How does a binder grip a surface on which charged loops run alongside greasy strands? Charged groups need polar partners when they leave water, while nonpolar groups need neighbours of matching shape. That was the problem posed by our site on the co-chaperonin GroES.

Our target had this sequence: MNIRPLGDRVVVKMVETEETTKSGIVLPGSAKEKPQVAEVVAVGPGTVVDGKEVKMEVKVGDKVIISKYAGTEVKFDGQEYTILRQNDILAVVE

Our binder, a nanobody numbered sequentially along its chain, began as: QVQLVESGGGLAKPGGSLRLSCVATGTPSYIYSMGWYRQAPGKDRELVAEIILPGGTSYADSVKGRFTISRDDAKNAVYLQMSDLKSEDTAVYYCNIEVIYISKNTYGLEDYWGQGTRVTVSS

Co-folded model of the target and the binder:
Amino acid sequence: MNIRPLGDRVVVKMVETEETTKSGIVLPGSAKEKPQVAEVVAVGPGTVVDGKEVKMEVKVGDKVIISKYAGTEVKFDGQEYTILRQNDILAVVE
Amino acid sequence: QVQLVESGGGLAKPGGSLRLSCVATGTPSYIYSMGWYRQAPGKDRELVAEIILPGGTSYADSVKGRFTISRDDAKNAVYLQMSDLKSEDTAVYYCNIEVIYISKNTYGLEDYWGQGTRVTVSS
Repeated sequence: MNIRPLGDRVVVKMVETEETTKSGIVLPGSAKEKPQVAEVVAVGPGTVVDGKEVKMEVKVGDKVIISKYAGTEVKFDGQEYTILRQNDILAVVE
Repeated sequence: QVQLVESGGGLAKPGGSLRLSCVATGTPSYIYSMGWYRQAPGKDRELVAEIILPGGTSYADSVKGRFTISRDDAKNAVYLQMSDLKSEDTAVYYCNIEVIYISKNTYGLEDYWGQGTRVTVSS
């Protein structure tokens, strides 16, 4: 892959849900949004904001939960990626 | 093996308070949502309250303003503070968690349920 993220940006590819996902019982009053899960494919070098270094806390291969509708979609070499700011990453799924 | 350990149920008088606790153990992959459901005699199980990432909370209309849900991610715990209890709150309360699991190039969700804790509100 030849996308090199700058600053605190991270390149991810979305992870699809399983077609046979084990989901909970759908009960009256429950309205759950599905998580947005992605895999980190490239990590920027970090940046400086207001004189303070922003270090990258994720690595290539990490599975992460991201903010809904976060980032910018790009297509490269027939594959879709999303470019995010690190702040759009909510958690690493270990 | 995931285990949910529930506590805090019991007998209360109308207007009283109870605090339910549920702790998940057994190294769950990643807990996406935590919540409480209840089932009264002769009725269907219903959602009481839930917390999901990224920080959304939901309450049944019947408990809004009286119940408060919270979670402690460091302890994998979810709590339900029940105040101003009413006889209609009498039910078995179930803890539920939903975890994310990663499978090759996909992800899935798996539900876990507690055994239930009884709450009885009577004069």

Every structure here, and every judgment of whether binding rose, fell or held, came from computation rather than measurement. Each mutant was made from the best design up to that point, which I will call the working design.

## Mutant 1: positions 32 and 111

The variant with binder Tyr32 to Trp and Asp111 to His was predicted to bind more strongly. In CDR1, Trp32 kept the tyrosine's hydrogen bond to the backbone of target Glu33 and its contacts with Glu33, Lys34 and Pro35, and the larger ring also reached Ile65. In CDR3, position 111 exchanged target Ser23 for Thr21. The added nonpolar contact may have helped, but neither mutation was tested alone. Both entered the working design.

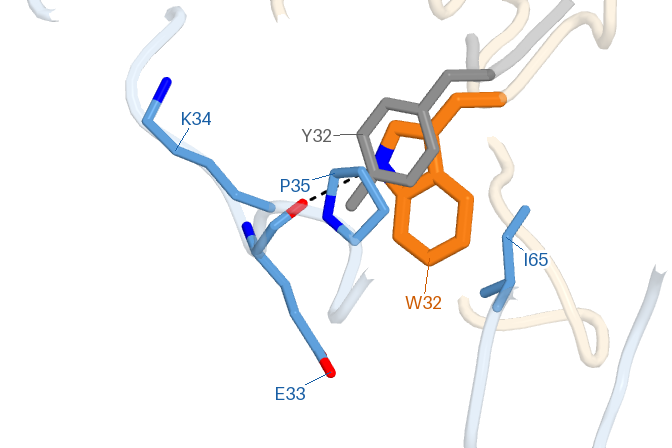
Here we see Tyr32 to Trp beside target Glu33, Lys34, Pro35 and Ile65, with the old side chain gray, the new one orange and the target's residues blue. Only one of the repeated predictions is pictured each time, with dashes for its possible hydrogen bonds; some don't hold up in repeat predictions, and the text doesn't count them.

## Mutant 2: positions 28, 107 and 109

With Pro28 to Trp, Tyr107 to His and Leu109 to Asn, one would have expected far weaker binding. No reliable bound structure emerged. Pro28 had only grazed the target, but in CDR3, Tyr107 had lain against target Val15, Glu16, Thr17, Pro35 and Val37, and Leu109 against Pro35. More polar replacements plausibly suited that patch poorly. None was kept.

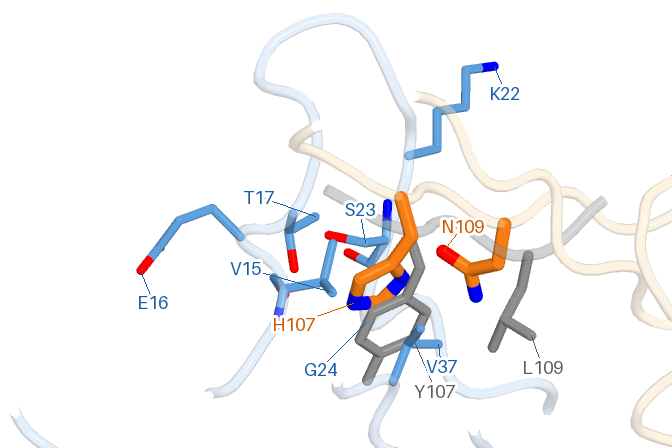
Tyr107 to His and Leu109 to Asn appear near target Val15, Glu16, Thr17 and Val37.

## Mutant 3: position 102

Ile102 to Ala left the nanobody a weaker binder in the prediction. This CDR3 isoleucine had touched target Lys63 and Val93. Alanine, presumably too short, reached only Lys63, and binder Tyr30 lost target Val93 as well. Isoleucine stayed.

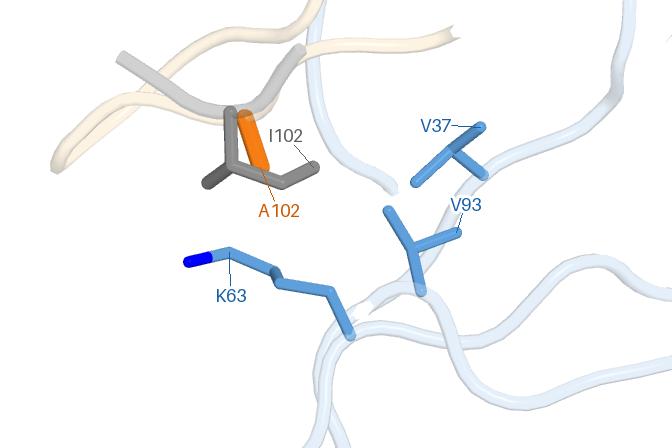
Ile102 to Ala is shown with target Val37, Lys63 and Val93.

## Mutant 4: positions 101 and 107

With Tyr101 to Leu and Tyr107 to Leu swapped in, modelled binding ended up weaker. The binder could not be placed reliably, so we had only the old contacts to reason from. Leucine lacked the hydroxyl available to Tyr101 for its hydrogen bond with target Glu18, and the broad ring of Tyr107. Either loss could have mattered, and both tyrosines remained.

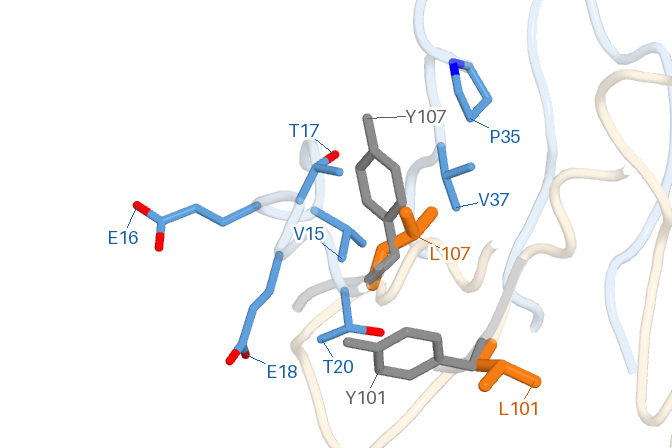
Tyr101 to Leu and Tyr107 to Leu appear with target Val15, Glu18, Pro35 and Val37.

## Mutant 5: position 50

The computed outcome of Glu50 to Tyr was essentially no change in binding. In CDR2, the tyrosine still rested against target Lys32 but gave up the salt bridge. Perhaps the ring lying along the lysine's carbon chain compensated. The working design kept glutamate.

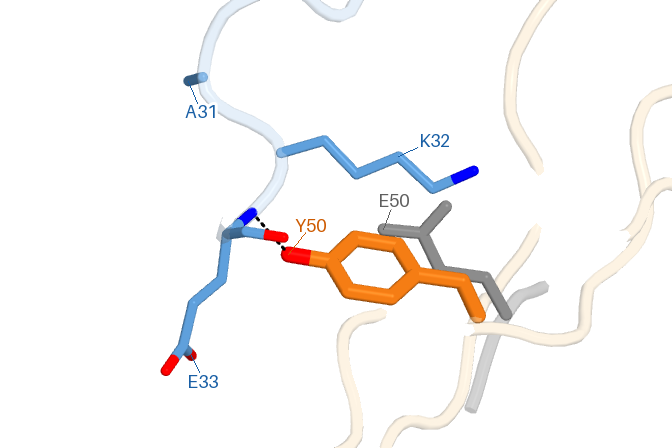
Glu50 to Tyr is drawn beside target Ala31, Lys32 and Glu33.

## Mutant 6: positions 106 and 107

The variant with Thr106 to Arg and Tyr107 to Trp was expected to bind more tightly. Arg106 traded threonine's hydrogen bond to target Glu18 for a salt bridge with Glu16 and a hydrogen bond to the Thr17 backbone. Trp107 preserved the backbone pairing with target Glu16 and Glu18. It lost the hydrogen bond to the Pro35 backbone but gained bonds to Gln36 and the Val15 backbone. Complementary charge and a broader ring may both have contributed, and both were carried forward.

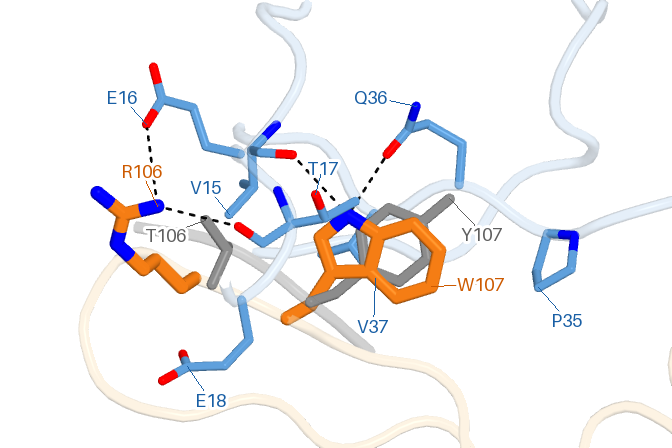
Thr106 to Arg and Tyr107 to Trp appear among target Val15, Glu16, Thr17, Glu18 and Gln36.

## Mutant 7: positions 106 and 107

After Arg106 to Ser and Trp107 to Arg, one would have expected a much weaker hold on the target. There was no trustworthy complex to inspect. Serine could not have formed the salt bridge to target Glu16, and arginine put a flexible, charged chain where a ring had covered target Val15, Pro35 and Val37. Either might explain the loss, and both were discarded.

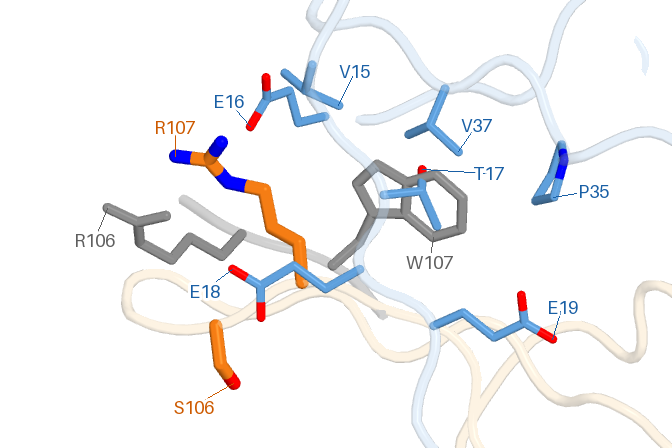
Arg106 to Ser and Trp107 to Arg are shown with target Val15, Glu16, Pro35 and Val37.

## Mutant 8: position 108

Gly108 to Arg made the nanobody a stronger predicted binder. Glycine had made no lasting contact, whereas arginine lay against target Glu18 and formed a salt bridge with it. The backbone of binder Lys104 also gained a hydrogen bond to target Lys63. This mutation came alone and so earned the credit, probably by answering the acidic loop with another positive charge. It joined the working design.

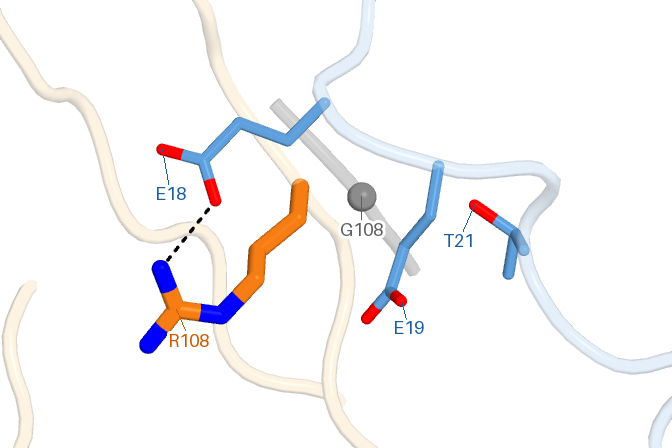
Gly108 to Arg appears beside target Glu18, Glu19 and Thr21.

## Mutant 9: position 102

With Ile102 to Asn, the binder ended up far weaker by computation, and no convincing complex was found. Isoleucine by now sat against target Val37 and Val93, whose side chains could offer an amide no hydrogen bonds. That mismatch was a likely cause, and the mutation was dropped.

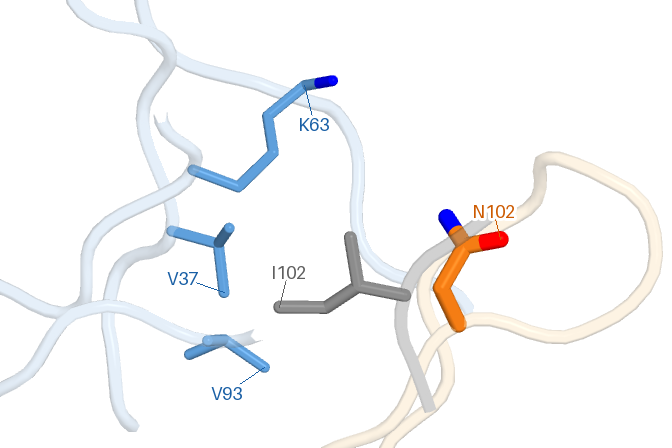
Ile102 to Asn is drawn with target Val37, Lys63 and Val93.

## Mutant 10: positions 33 and 109

The predicted result of Ser33 to Asn with Leu109 to Phe was a large loss of binding. The two positions still touched target Lys32 and Pro35, respectively. However, binder Trp32 lost its hydrogen bond to target Glu33 and its contacts with Glu33 and Lys34. Extra bulk at either position may have displaced it. Neither mutation survived.

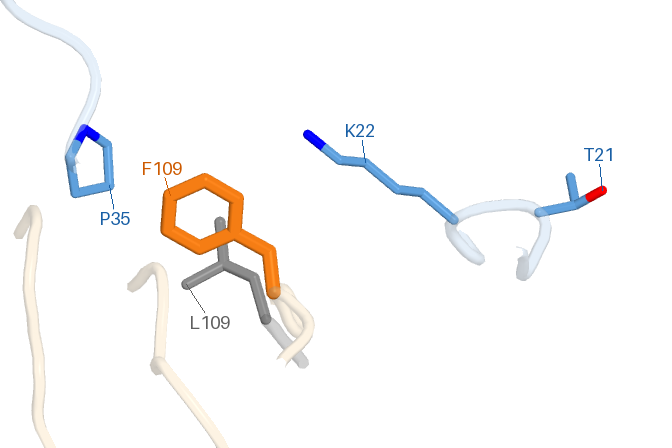
Leu109 to Phe is shown near target Thr21, Lys22 and Pro35.

## Mutant 11: position 102

The Ile102 to Leu variant was predicted to bind far less strongly, and it yielded no dependable structure. Leucine offered the same size and similar greasiness, so the fit against target Val37 and Val93 apparently depended on where the side chain branched. Even alanine had cost less, though in an earlier working design. Isoleucine was retained.

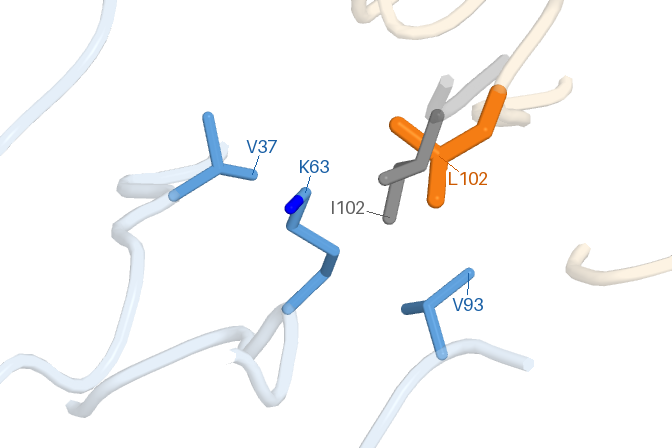
Ile102 to Leu appears with target Val37, Lys63 and Val93.

## Mutant 12: positions 33, 100 and 109

Given Ser33 to Asp, Ile100 to Val and Leu109 to Val, one would have expected much looser binding. Val100 kept target Pro35 but lost Ile65, and Val109 scarcely reached Pro35. Despite its charge, Asp33 lost contact with target Lys32, as the salt bridges to that lysine from binder Glu50 and Glu98 also disappeared. Shortened side chains and crowded negative charges were both plausible causes. All three mutations were set aside.

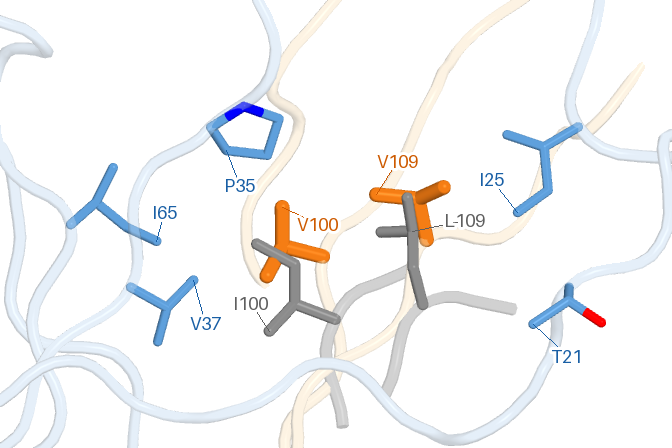
Ile100 to Val and Leu109 to Val are drawn with target Ile25, Pro35, Val37 and Ile65.

## Mutant 13: positions 30, 54 and 111

Tyr30 to Phe, Pro54 to Ala and His111 to Leu left the nanobody a stronger binder in the model. Phe30 kept target Ile65 and Val93, while Ala54 largely let go of Leu90. Leu111 exchanged a hydrogen bond to the backbone of target Lys22 for contacts with Ile25 and Leu27, a natural match for leucine. Binder Tyr37 and Glu50 gained hydrogen bonds to the backbones of target Pro28 and Ala31, respectively. That target loop may have become better seated, although no single mutation could claim the gain. All three were adopted.

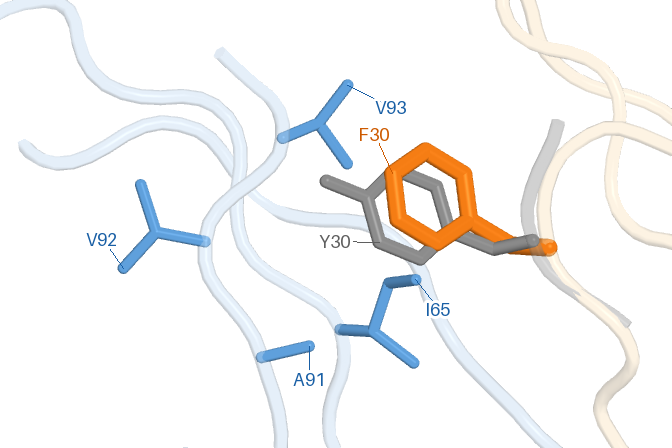
Tyr30 to Phe is shown beside target Ile65, Ala91, Val92 and Val93.

## Mutant 14: positions 56 and 110

With Gly56 to Asn and Glu110 to Asp, predicted binding ended up much like that of the working design. Neither original residue had held a steady contact. Asn56 found none either, and Asp110 merely brushed target Ile25, which probably explained the indifference. Neither was kept.

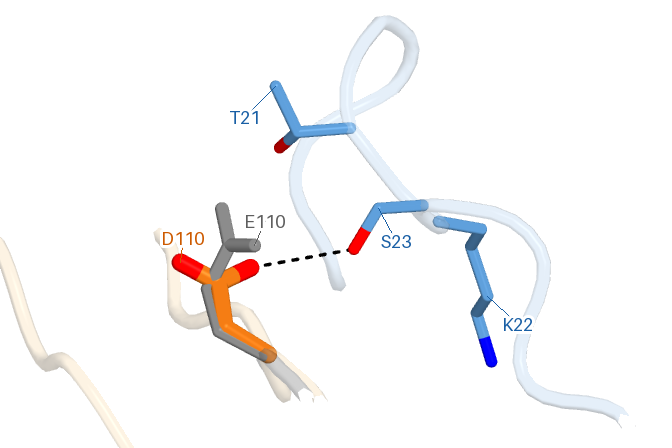
Glu110 to Asp appears near target Thr21, Lys22 and Ser23.

## Mutant 15: positions 104 and 110

The computed effect of Lys104 to Gly with Glu110 to Asp was no appreciable change in binding. Position 104 lost its backbone hydrogen bond to target Lys63, Asp110 only skimmed target Lys22, and binder Leu109 lost target Ile25. The contacts did not explain why these losses cost so little. The working design stood.

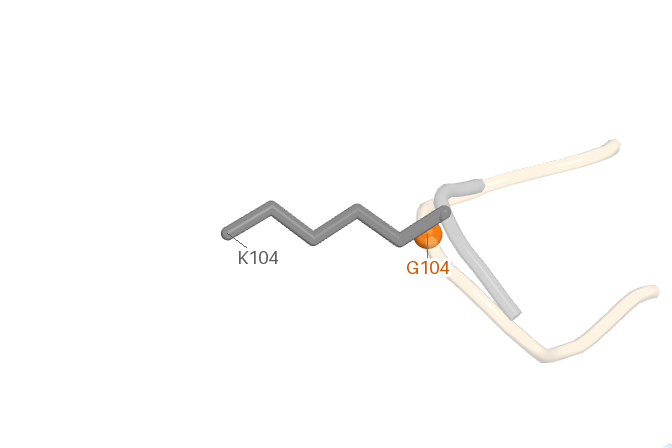
Lys104 to Gly is shown, with no target residue near enough to draw.

## Mutant 16: positions 50 and 106

The variant with Glu50 to Lys and Arg106 to Tyr was predicted to bind less strongly. Glu50 had made hydrogen bonds along target Ser30, Ala31 and Lys32, plus the salt bridge to Lys32; Lys50 hardly reached Ser30. Tyr106 touched target Glu16 and Glu18 without a salt bridge. Since neutral tyrosine had earlier been tolerated at position 50, repulsion from target Lys32 or the lost charge at binder position 106 seemed likely causes. Both mutations were rejected.

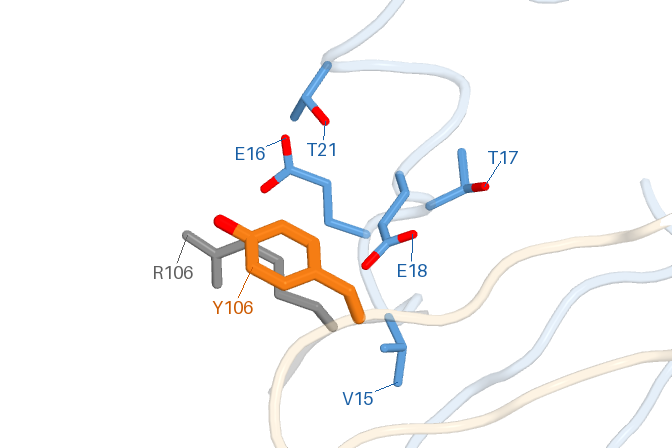
Arg106 to Tyr is drawn with target Glu16, Thr17 and Glu18.

## What the site asked for

The best design overall was mutant 13, predicted to bind far better than the start: QVQLVESGGGLAKPGGSLRLSCVATGTPSFIWSMGWYRQAPGKDRELVAEIILAGGTSYADSVKGRFTISRDDAKNAVYLQMSDLKSEDTAVYYCNIEVIYISKNRWRLELYWGQGTRVTVSS

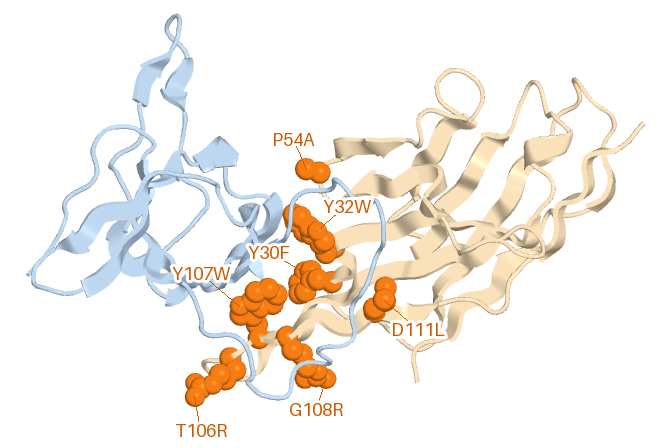
The whole final complex shows the target in pale blue and the binder in pale orange, with side chains that differ from the start as orange spheres.

The predictions favored a closely fitted nonpolar centre, with binder Phe30, Trp32, Ile100, Ile102 and Leu109 covering target Pro35, Val37, Ile65 and Val93. Position 102 was demanding, since isoleucine beat smaller, polar and differently branched alternatives. They also favored a large aromatic at 107, its backbone paired with the target's, and leucine at 111 against target Ile25 and Leu27, although that evidence came from combined mutations.

Around this centre, the predictions favored complementary charge: binder Arg106 and Arg108 facing target Glu16 and Glu18, and binder Glu98 and Glu50 facing target Lys32, with tyrosine also tolerated at 50. Positions 56, 104 and 110 accepted the changes tried. The combinations to avoid were those that put a smaller or charged residue at 107, resized 100 or 109, replaced the small Ser33, or brought a positive charge to position 50.